The target is a C-type lysozyme inhibitor domain-containing protein from Pseudomonas, and the sequence shown may be just one domain of it.

Target: MKGLLALVALAALGGCSSMSSPQQNDPWNRWVCDSNAEVHWRYIDSAQKEVDVRLNQSDQVFRLKAEPGAASGTLYSNNVLAFVNKGSEGLIYWDATNDLIGRGCKAR

The site spans several strands and their neighboring loops, mixing charged and hydrophobic side chains. The binder is a 119-residue nanobody, numbered sequentially rather than by an antibody scheme.

Starting design: QVKLQESGGGLVQPGESLTLSCAVSVRTFNFEKLGWYRQAPGKQREMVASIRISGSTTYLDSVKGRFTVSRDNTKNTVKLQMNSLKPEDTAIYYCNARSLKDGEVYTYWGQGTQVTVSS

A model of the two together, with the target as the first chain:
């Protein structure tokens, strides 16, 4: 019985306790719109109820919540910024002013 | 052929109340957000209150606690209850609806209704 633990211990040490790189790659998706605006976004939770969004080169992170009302895909908003994710492309706009930031946003 | 029709504006004294109403002419409830904007002379248009399909609301800080937005999805109406009115609330008030369709944002505006609070 204890010999099996010794094999596991060697595998654990051999796998290195630091595991794969501790500096995980940024999980951000980079989408570019037809306006050349850049949308960097990621899900916060496994249920896909919230996203973080960054625009262009800005460090500002907008946390957005899923809302009903998109004909297809999912609308995310925090009453300042809104992002619609249709799976393969998106739409992004300023929620309070109705000003379009970009449409046709897709991975590039 | 979306038509927005405001009503309920007028002239009032400070501290009085008004209720604005906006009828939206389409049959569908696909407007993800309805709301009220205002524009005073010489100023930019600003959002006053908005309400989503979910019932979630957002208010301009200067009107919080005095104004209440509501929507009735069966009547296709949005209302703004304005209490404790101040001269600073004097403006043209516009109804606004937003629809999201086919990767586009569509915005619809009413003609506006004047609200005047005497000084």
């Amino acid at each position: 019985m204890k010999g099996l633990l010794a094999l596991v211990a060697l595998a654990a040490l051999g796998g290195c306790s630091s595991m794969s790189s501790p500096q995980q790659n940024d999980p951000w998706n980079r989408w570019v719109c037809d306006s050349n605006a850049e949308v960097h976004w990621r899900y916060i939770d496994s249920a896909q109820k919230e996203v973080d969004v960054r625009l262009n080169q800005s460090d500002q992170v907008f946390r957005l919540k899923a809302e009903p009302g998109a004909a297809s895909g999912t609308l995310y908003s925090n009453n300042v910024l809104a992002f619609v994710n249709k799976g393969s492309e998106g739409l992004i706009y300023w929620d309070a002013t109705n000003d379009l930031i970009g449409r046709g946003c897709k991975a590039r | 052929q979306v038509k927005l029709q405001e009503s309920g504006g007028g002239l009032v004294q400070p501290g009085e109340s008004l209720t604005l109403s906006c009828a939206v002419s389409v049959r569908t409830f696909n407007f993800e957000k309805l709301g009220w904007y205002r524009q005073a002379p010489g100023k930019q248009r600003e959002m006053v209150a908005s309400i989503r399909i979910s019932g979630s609301t957002t208010y301009l800080d200067s009107v919080k606690g005095r104004f209440t937005v509501s929507r009735d999805n069966t009547k296709n109406t949005v209302k703004l209850q304005m209490n404790s009115l101040k001269p600073e609330d004097t403006a043209i008030y516009y109804c606004n609806a937003r629809s999201l369709k086919d990767g586009e944002v569509y915005t619809y505006w009413g003609q506006g209704t004047q609200v005047t609070v005497s000084s």

All structures and outcomes here are model predictions, not experimental findings. Each mutant is built from and compared with the working design, the best so far, and substitutions always refer to the binder.

## Mutant 1: position 54

The substitution is S to D at position 54, in CDR2, where serine hydrogen-bonds to target E67 and rests against target P68. The mutant underperforms in silico. Aspartate still meets P68 but loses the hydrogen bond, probably because it replaces a donor with a negative charge beside a glutamate.

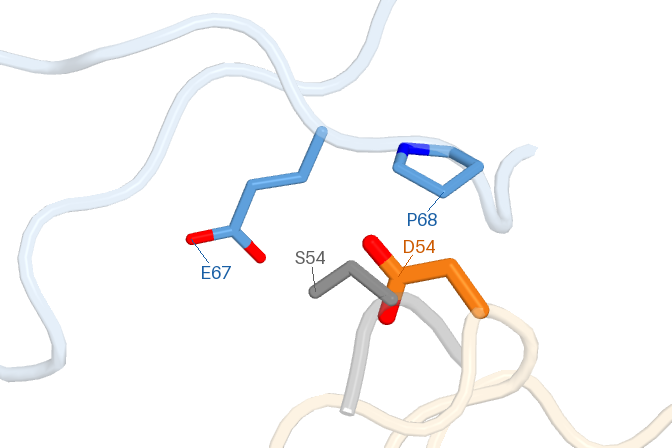
S to D at position 54 beside target E67 and P68, with the old side chain gray, the new one orange and target residues blue. Here and below, any dashes link polar atoms that lie close in one sampled model; the text follows the consensus of the predictions, so the two can differ.

## Mutant 2: position 104

In CDR3, E104 lies against target R103 and forms a salt bridge with it. Changing E to D at position 104 gives a mutant that outperforms the start in silico and becomes the working design. Aspartate makes the same contacts, so they do not explain the gain, though a shorter side chain may be easier to hold in place.

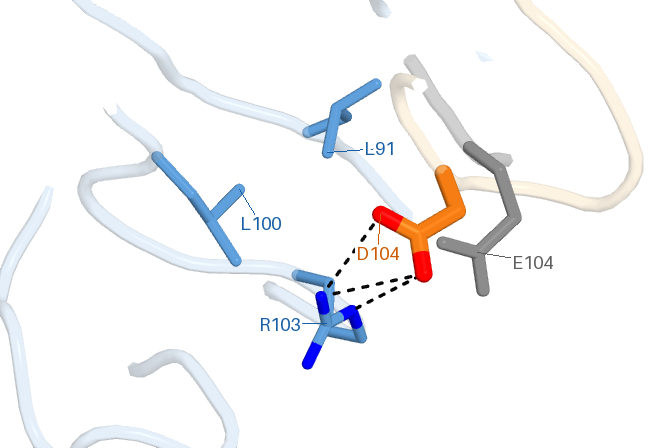
E to D at position 104, with target L91, L100 and R103.

## Mutant 3: positions 53, 104 and 105

This mutant combines I to L at position 53, D to P at position 104 and V to I at position 105. I53, in CDR2, touches target G69, D104 pairs with target R103, and V105, in CDR3, covers target L91 and Y93.

In silico, the combination underperforms. Leucine moves to target P68, isoleucine meets target Y93 and L100, and proline only grazes R103. The missing salt bridge is a plausible cause, although it is not tested alone.

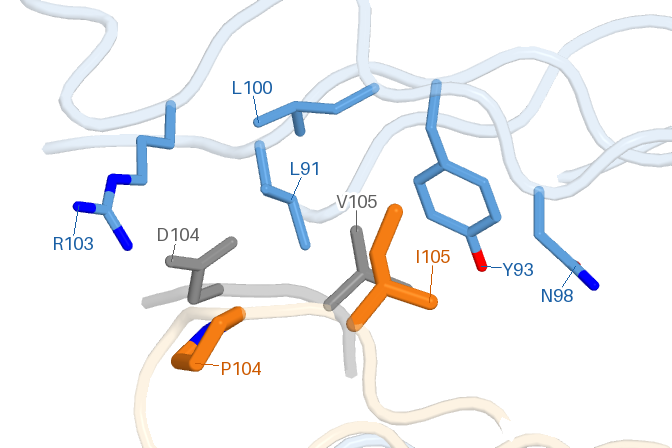
V to I at position 105 and D to P at position 104, with target L91, Y93 and R103.

## Mutant 4: positions 100, 103 and 104

CDR3 receives L to N at position 100, G to S at position 103 and D to I at position 104. Binder L100 sits against target Y93, G103 skims target K86, L91 and R103, and D104 holds the salt bridge.

The mutant underperforms badly in silico. It cannot be placed reliably on the target, so its contacts are unknown. Removing a hydrophobic contact and a charge pair together may leave CDR3 poorly anchored.

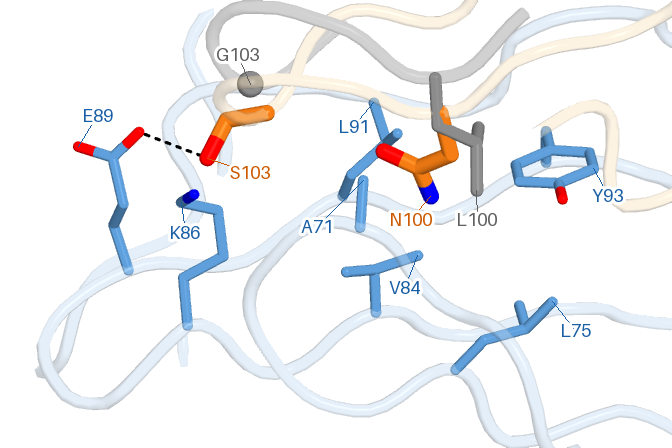
L to N at position 100 and G to S at position 103, with target K86, L91 and Y93.

## Mutant 5: positions 53, 56 and 104

Here I to L at position 53 joins S to H at position 56 and D to Y at position 104. I53 contacts target G69, S56 in CDR2 hardly reaches target E67, and D104 pairs with target R103.

Together they underperform in silico. Leucine shifts to target P68, histidine hydrogen-bonds to E67, and tyrosine lies against R103 without a salt bridge. The new bond may not compensate for the lost charge pair.

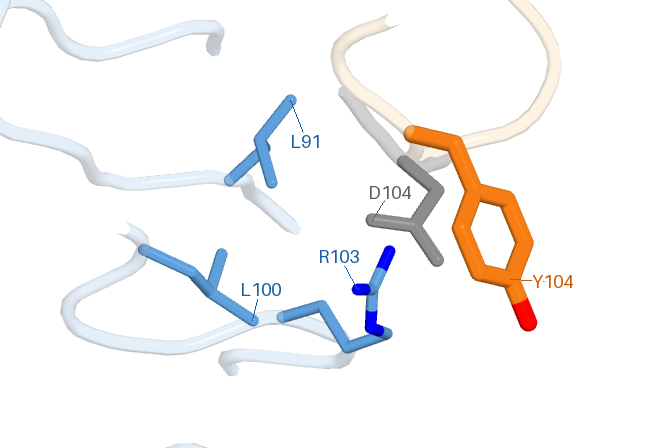
D to Y at position 104, with target L91, L100 and R103.

## Mutant 6: position 53

The only substitution is I to R at position 53, replacing the side chain against target G69. This mutant underperforms in silico by a wide margin. Arginine merely brushes target P68 and G69, binder E32 comes near the like-charged target D95, and binder T107 loses its close fit with target N98. A long, charged side chain seems poorly suited to this small, uncharged stretch of loop.

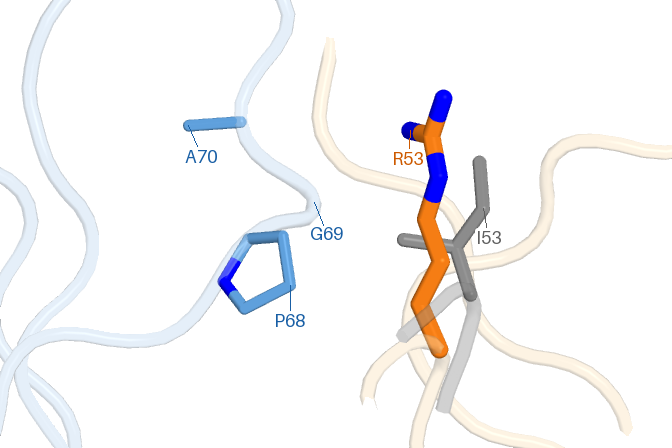
I to R at position 53, with target P68, G69 and A70.

## Mutant 7: positions 58, 103 and 104

The substitutions are T to V at position 58, in CDR2, G to L at position 103 and D to E at position 104. T58 only just reaches target N79, G103 has faint contact with target K86, L91 and R103, and D104 pairs with R103.

The mutant outperforms in silico, and all three substitutions enter the working design. Valine settles against N79, glutamate keeps the salt bridge, and leucine nestles among target V84, K86, E89, G90 and L91. Burying that surface probably helps, although this mutant alone cannot assign credit.

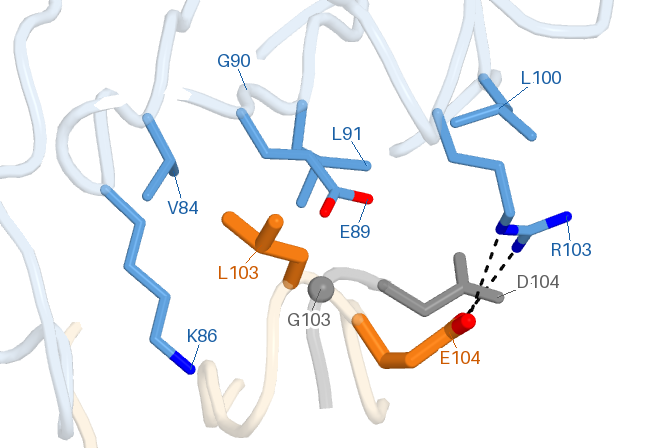
G to L at position 103 and D to E at position 104, with target V84, K86, E89, L91 and R103.

## Mutant 8: position 53

I to R at position 53 is made in the new background, where isoleucine rests on target P68. The result underperforms in silico. Arginine lies against target G69 instead and finds no charged partner, again suggesting that a compact hydrophobic residue fits better.

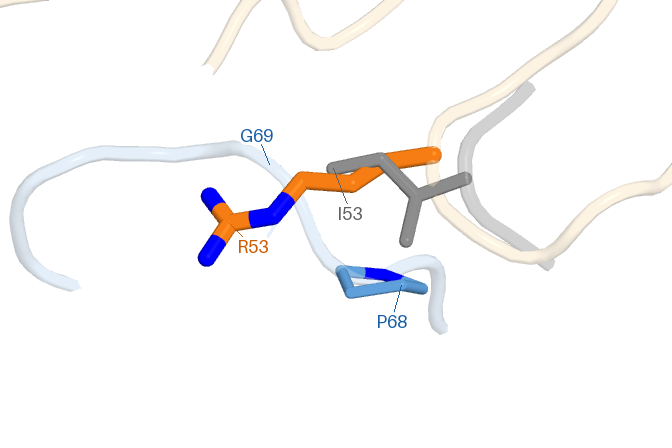
I to R at position 53, with target P68 and G69.

## Mutant 9: positions 32, 52 and 54

This mutant carries E to K at position 32, R to I at position 52 and S to N at position 54. E32, in CDR1, touches target G69. R52, in CDR2, lies along target E67, hydrogen-bonds to target S77 and N79, and forms a salt bridge with target D95. S54 bonds to E67.

It underperforms severely in silico, and no dependable binding arrangement is predicted. Isoleucine cannot supply the polar bonds of arginine, a likely cause, but the other substitutions may contribute.

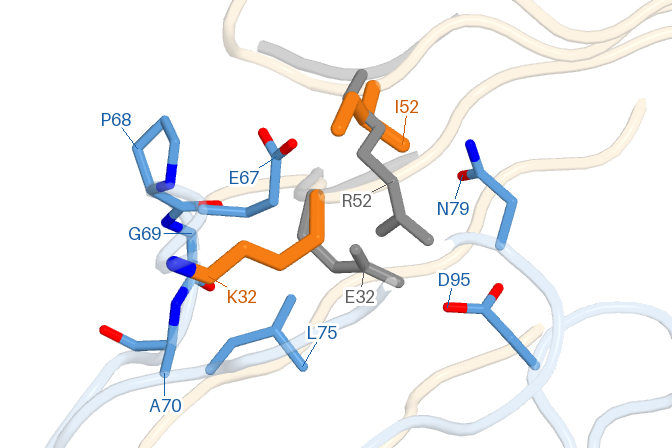
R to I at position 52 and E to K at position 32, laid onto the earlier design's pose, with target E67, G69, N79 and D95.

## Mutant 10: positions 103 and 104

L to V at position 103 is paired with E to Q at position 104. The leucine covers the target patch from V84 to L91, and the glutamate pairs with target R103. In silico, the pair underperforms. Valine reaches only target K86 and E89, while neutral glutamine forms no salt bridge. Either loss could account for the decline.

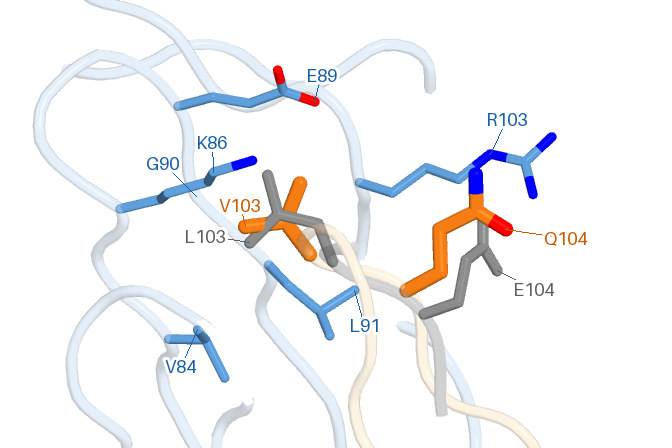
L to V at position 103 and E to Q at position 104, with target K86, E89, L91 and R103.

## Mutant 11: position 103

L to G at position 103 changes only the residue lying among target V84, K86, E89, G90 and L91. The mutant greatly underperforms in silico. Glycine leaves the patch nearly bare. This isolates the leucine as an important contributor, probably through burial of nonpolar surface and perhaps through a less flexible loop.

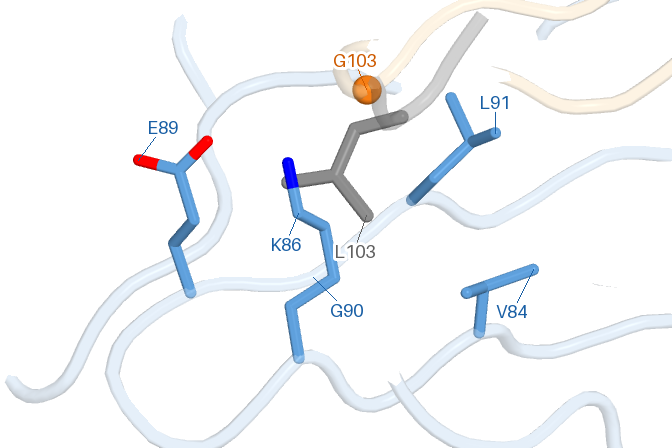
L to G at position 103, with target V84, K86, E89, G90 and L91.

## Mutant 12: positions 52, 58 and 100

The substitutions are R to Y at position 52, V to L at position 58 and L to N at position 100. R52 engages target E67, S77, N79 and D95, V58 meets target N79, and binder L100 lies against target A70, L75 and Y93.

This set underperforms heavily in silico. The nanobody shifts, loosening its hold on target P68 and G69. Tyrosine hydrogen-bonds to S77 and D95 but offers no charge, leucine stays on N79, and asparagine makes only glancing contacts. Losing both the salt bridge and a hydrophobic anchor may explain the shift.

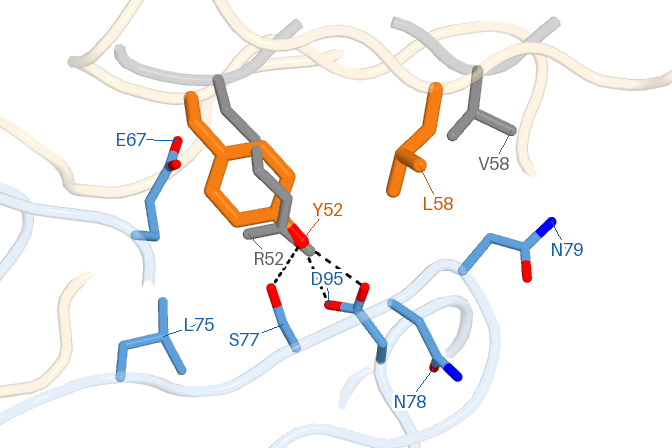
R to Y at position 52 and V to L at position 58, with target E67, S77, N79 and D95.

## Mutant 13: positions 52, 98 and 102

R to K at position 52 accompanies R to Q at position 98 and D to S at position 102, the latter two in CDR3. R52 holds its polar network, R98 bonds to target D95 and N98, and D102 grazes target K86.

The mutant underperforms in silico. Lysine keeps the hydrogen bonds and pairs with target E67 and D95. Glutamine bonds to target Y93 and N98 but leaves D95, serine has no lasting contact, and binder S54 loses its bond to E67. These contacts do not single out a cause.

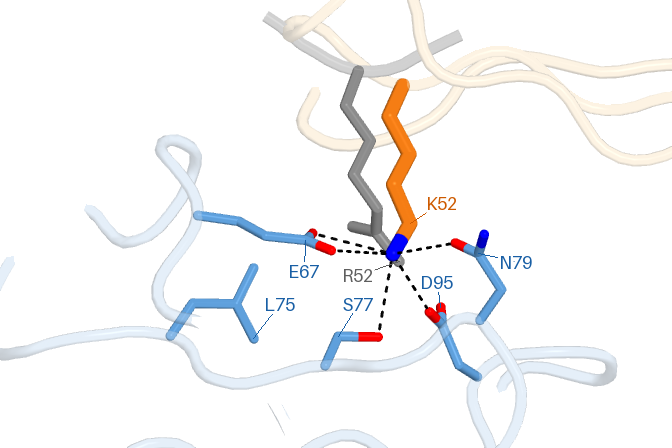
R to K at position 52, with target E67, S77, N79 and D95.

## Mutant 14: position 54

S to H at position 54 replaces the serine that bonds to target E67 and touches target P68. In silico, the mutant underperforms markedly. Histidine keeps the P68 contact but, like aspartate, misses the hydrogen bond. The position seems to need a small donor.

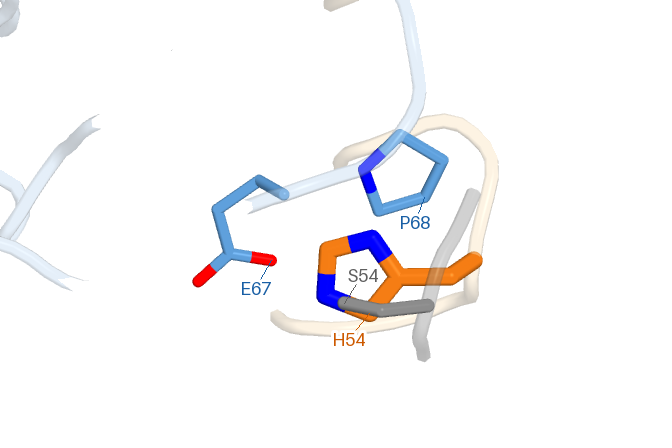
S to H at position 54, with target E67 and P68.

## Mutant 15: positions 30 and 98

N to S at position 30, in CDR1, comes with R to V at position 98. N30 has no persistent target contact, whereas R98 forms a salt bridge with target D95 and hydrogen-bonds to its backbone and to target N98.

The mutant outperforms in silico and becomes the working design. Serine also stays clear of the target, and valine simply rests against N98. Elsewhere, binder K33 gains a hydrogen bond to N98, while binder R52 gains a salt bridge and S56 a hydrogen bond with target E67. Some contacts with target P68 to A70 fade.

Since binder K33 and R52 already pair with D95, removing another positive charge may relieve crowding. Neither substitution is tested alone, however.

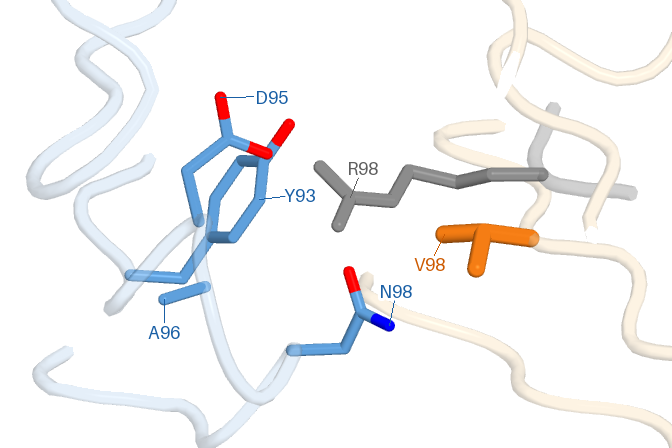
R to V at position 98, with target Y93, D95, A96 and N98.

## Mutant 16: positions 53, 103 and 104

This mutant has I to R at position 53, L to G at position 103 and E to D at position 104. I53 now only skims target G69 to A71, L103 fills its patch, and E104 pairs with target R103.

It underperforms in silico. Arginine bonds to the G69 backbone and touches A71, and aspartate keeps the salt bridge, but glycine uncovers the patch. Given mutant 11, losing the leucine is the likeliest cause.

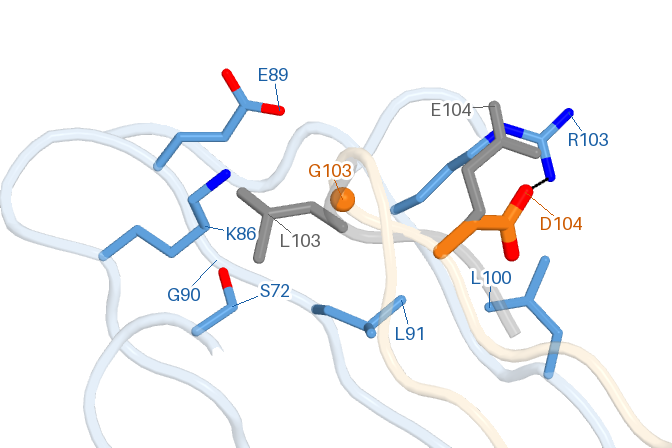
L to G at position 103 and E to D at position 104, with target K86, E89, L91 and R103.

## What the target wants

The best design is mutant 15, which far outperforms the start in silico and has a confidently predicted interface. It carries S30, V58, V98 and L103, with position 104 back at its original glutamate.

Final design: QVKLQESGGGLVQPGESLTLSCAVSVRTFSFEKLGWYRQAPGKQREMVASIRISGSTVYLDSVKGRFTVSRDNTKNTVKLQMNSLKPEDTAIYYCNAVSLKDLEVYTYWGQGTQVTVSS

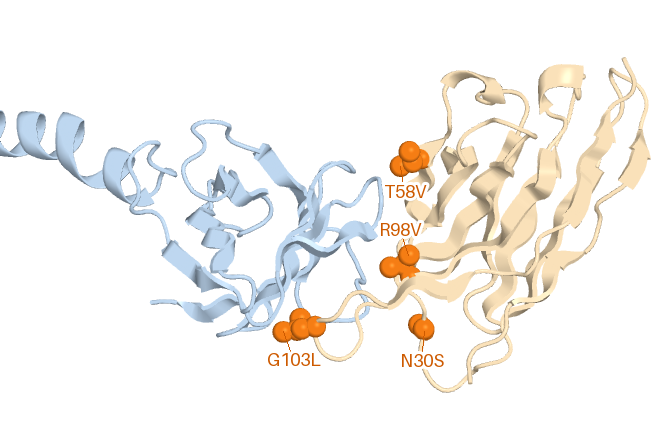
The whole final complex, with the target pale blue, the binder pale orange and side chains that differ from the start as orange spheres.

The predictions favor a binder with a polar face and a hydrophobic one. On the polar face, binder K33 and R52 bring positive charge to target D95, with R52 also engaging target E67, S77 and N79. A small donor at position 54, serine, bonds to E67.

On the hydrophobic face, they favor leucine at position 103 for the target patch from V84 to L91, with binder L100 and V105 against target Y93. Valines at positions 58 and 98 fit against target N79 and N98, though both arrive with other substitutions. Beside this face, an acid at position 104, either D or E, pairs with target R103.

The predictions argue against arginine at position 53, an acidic or bulky residue at 54, and shrinking the leucine at 103. With less certainty, because the evidence comes from combined substitutions, they also disfavor removing the charge at 52 or 104 and placing asparagine at 100.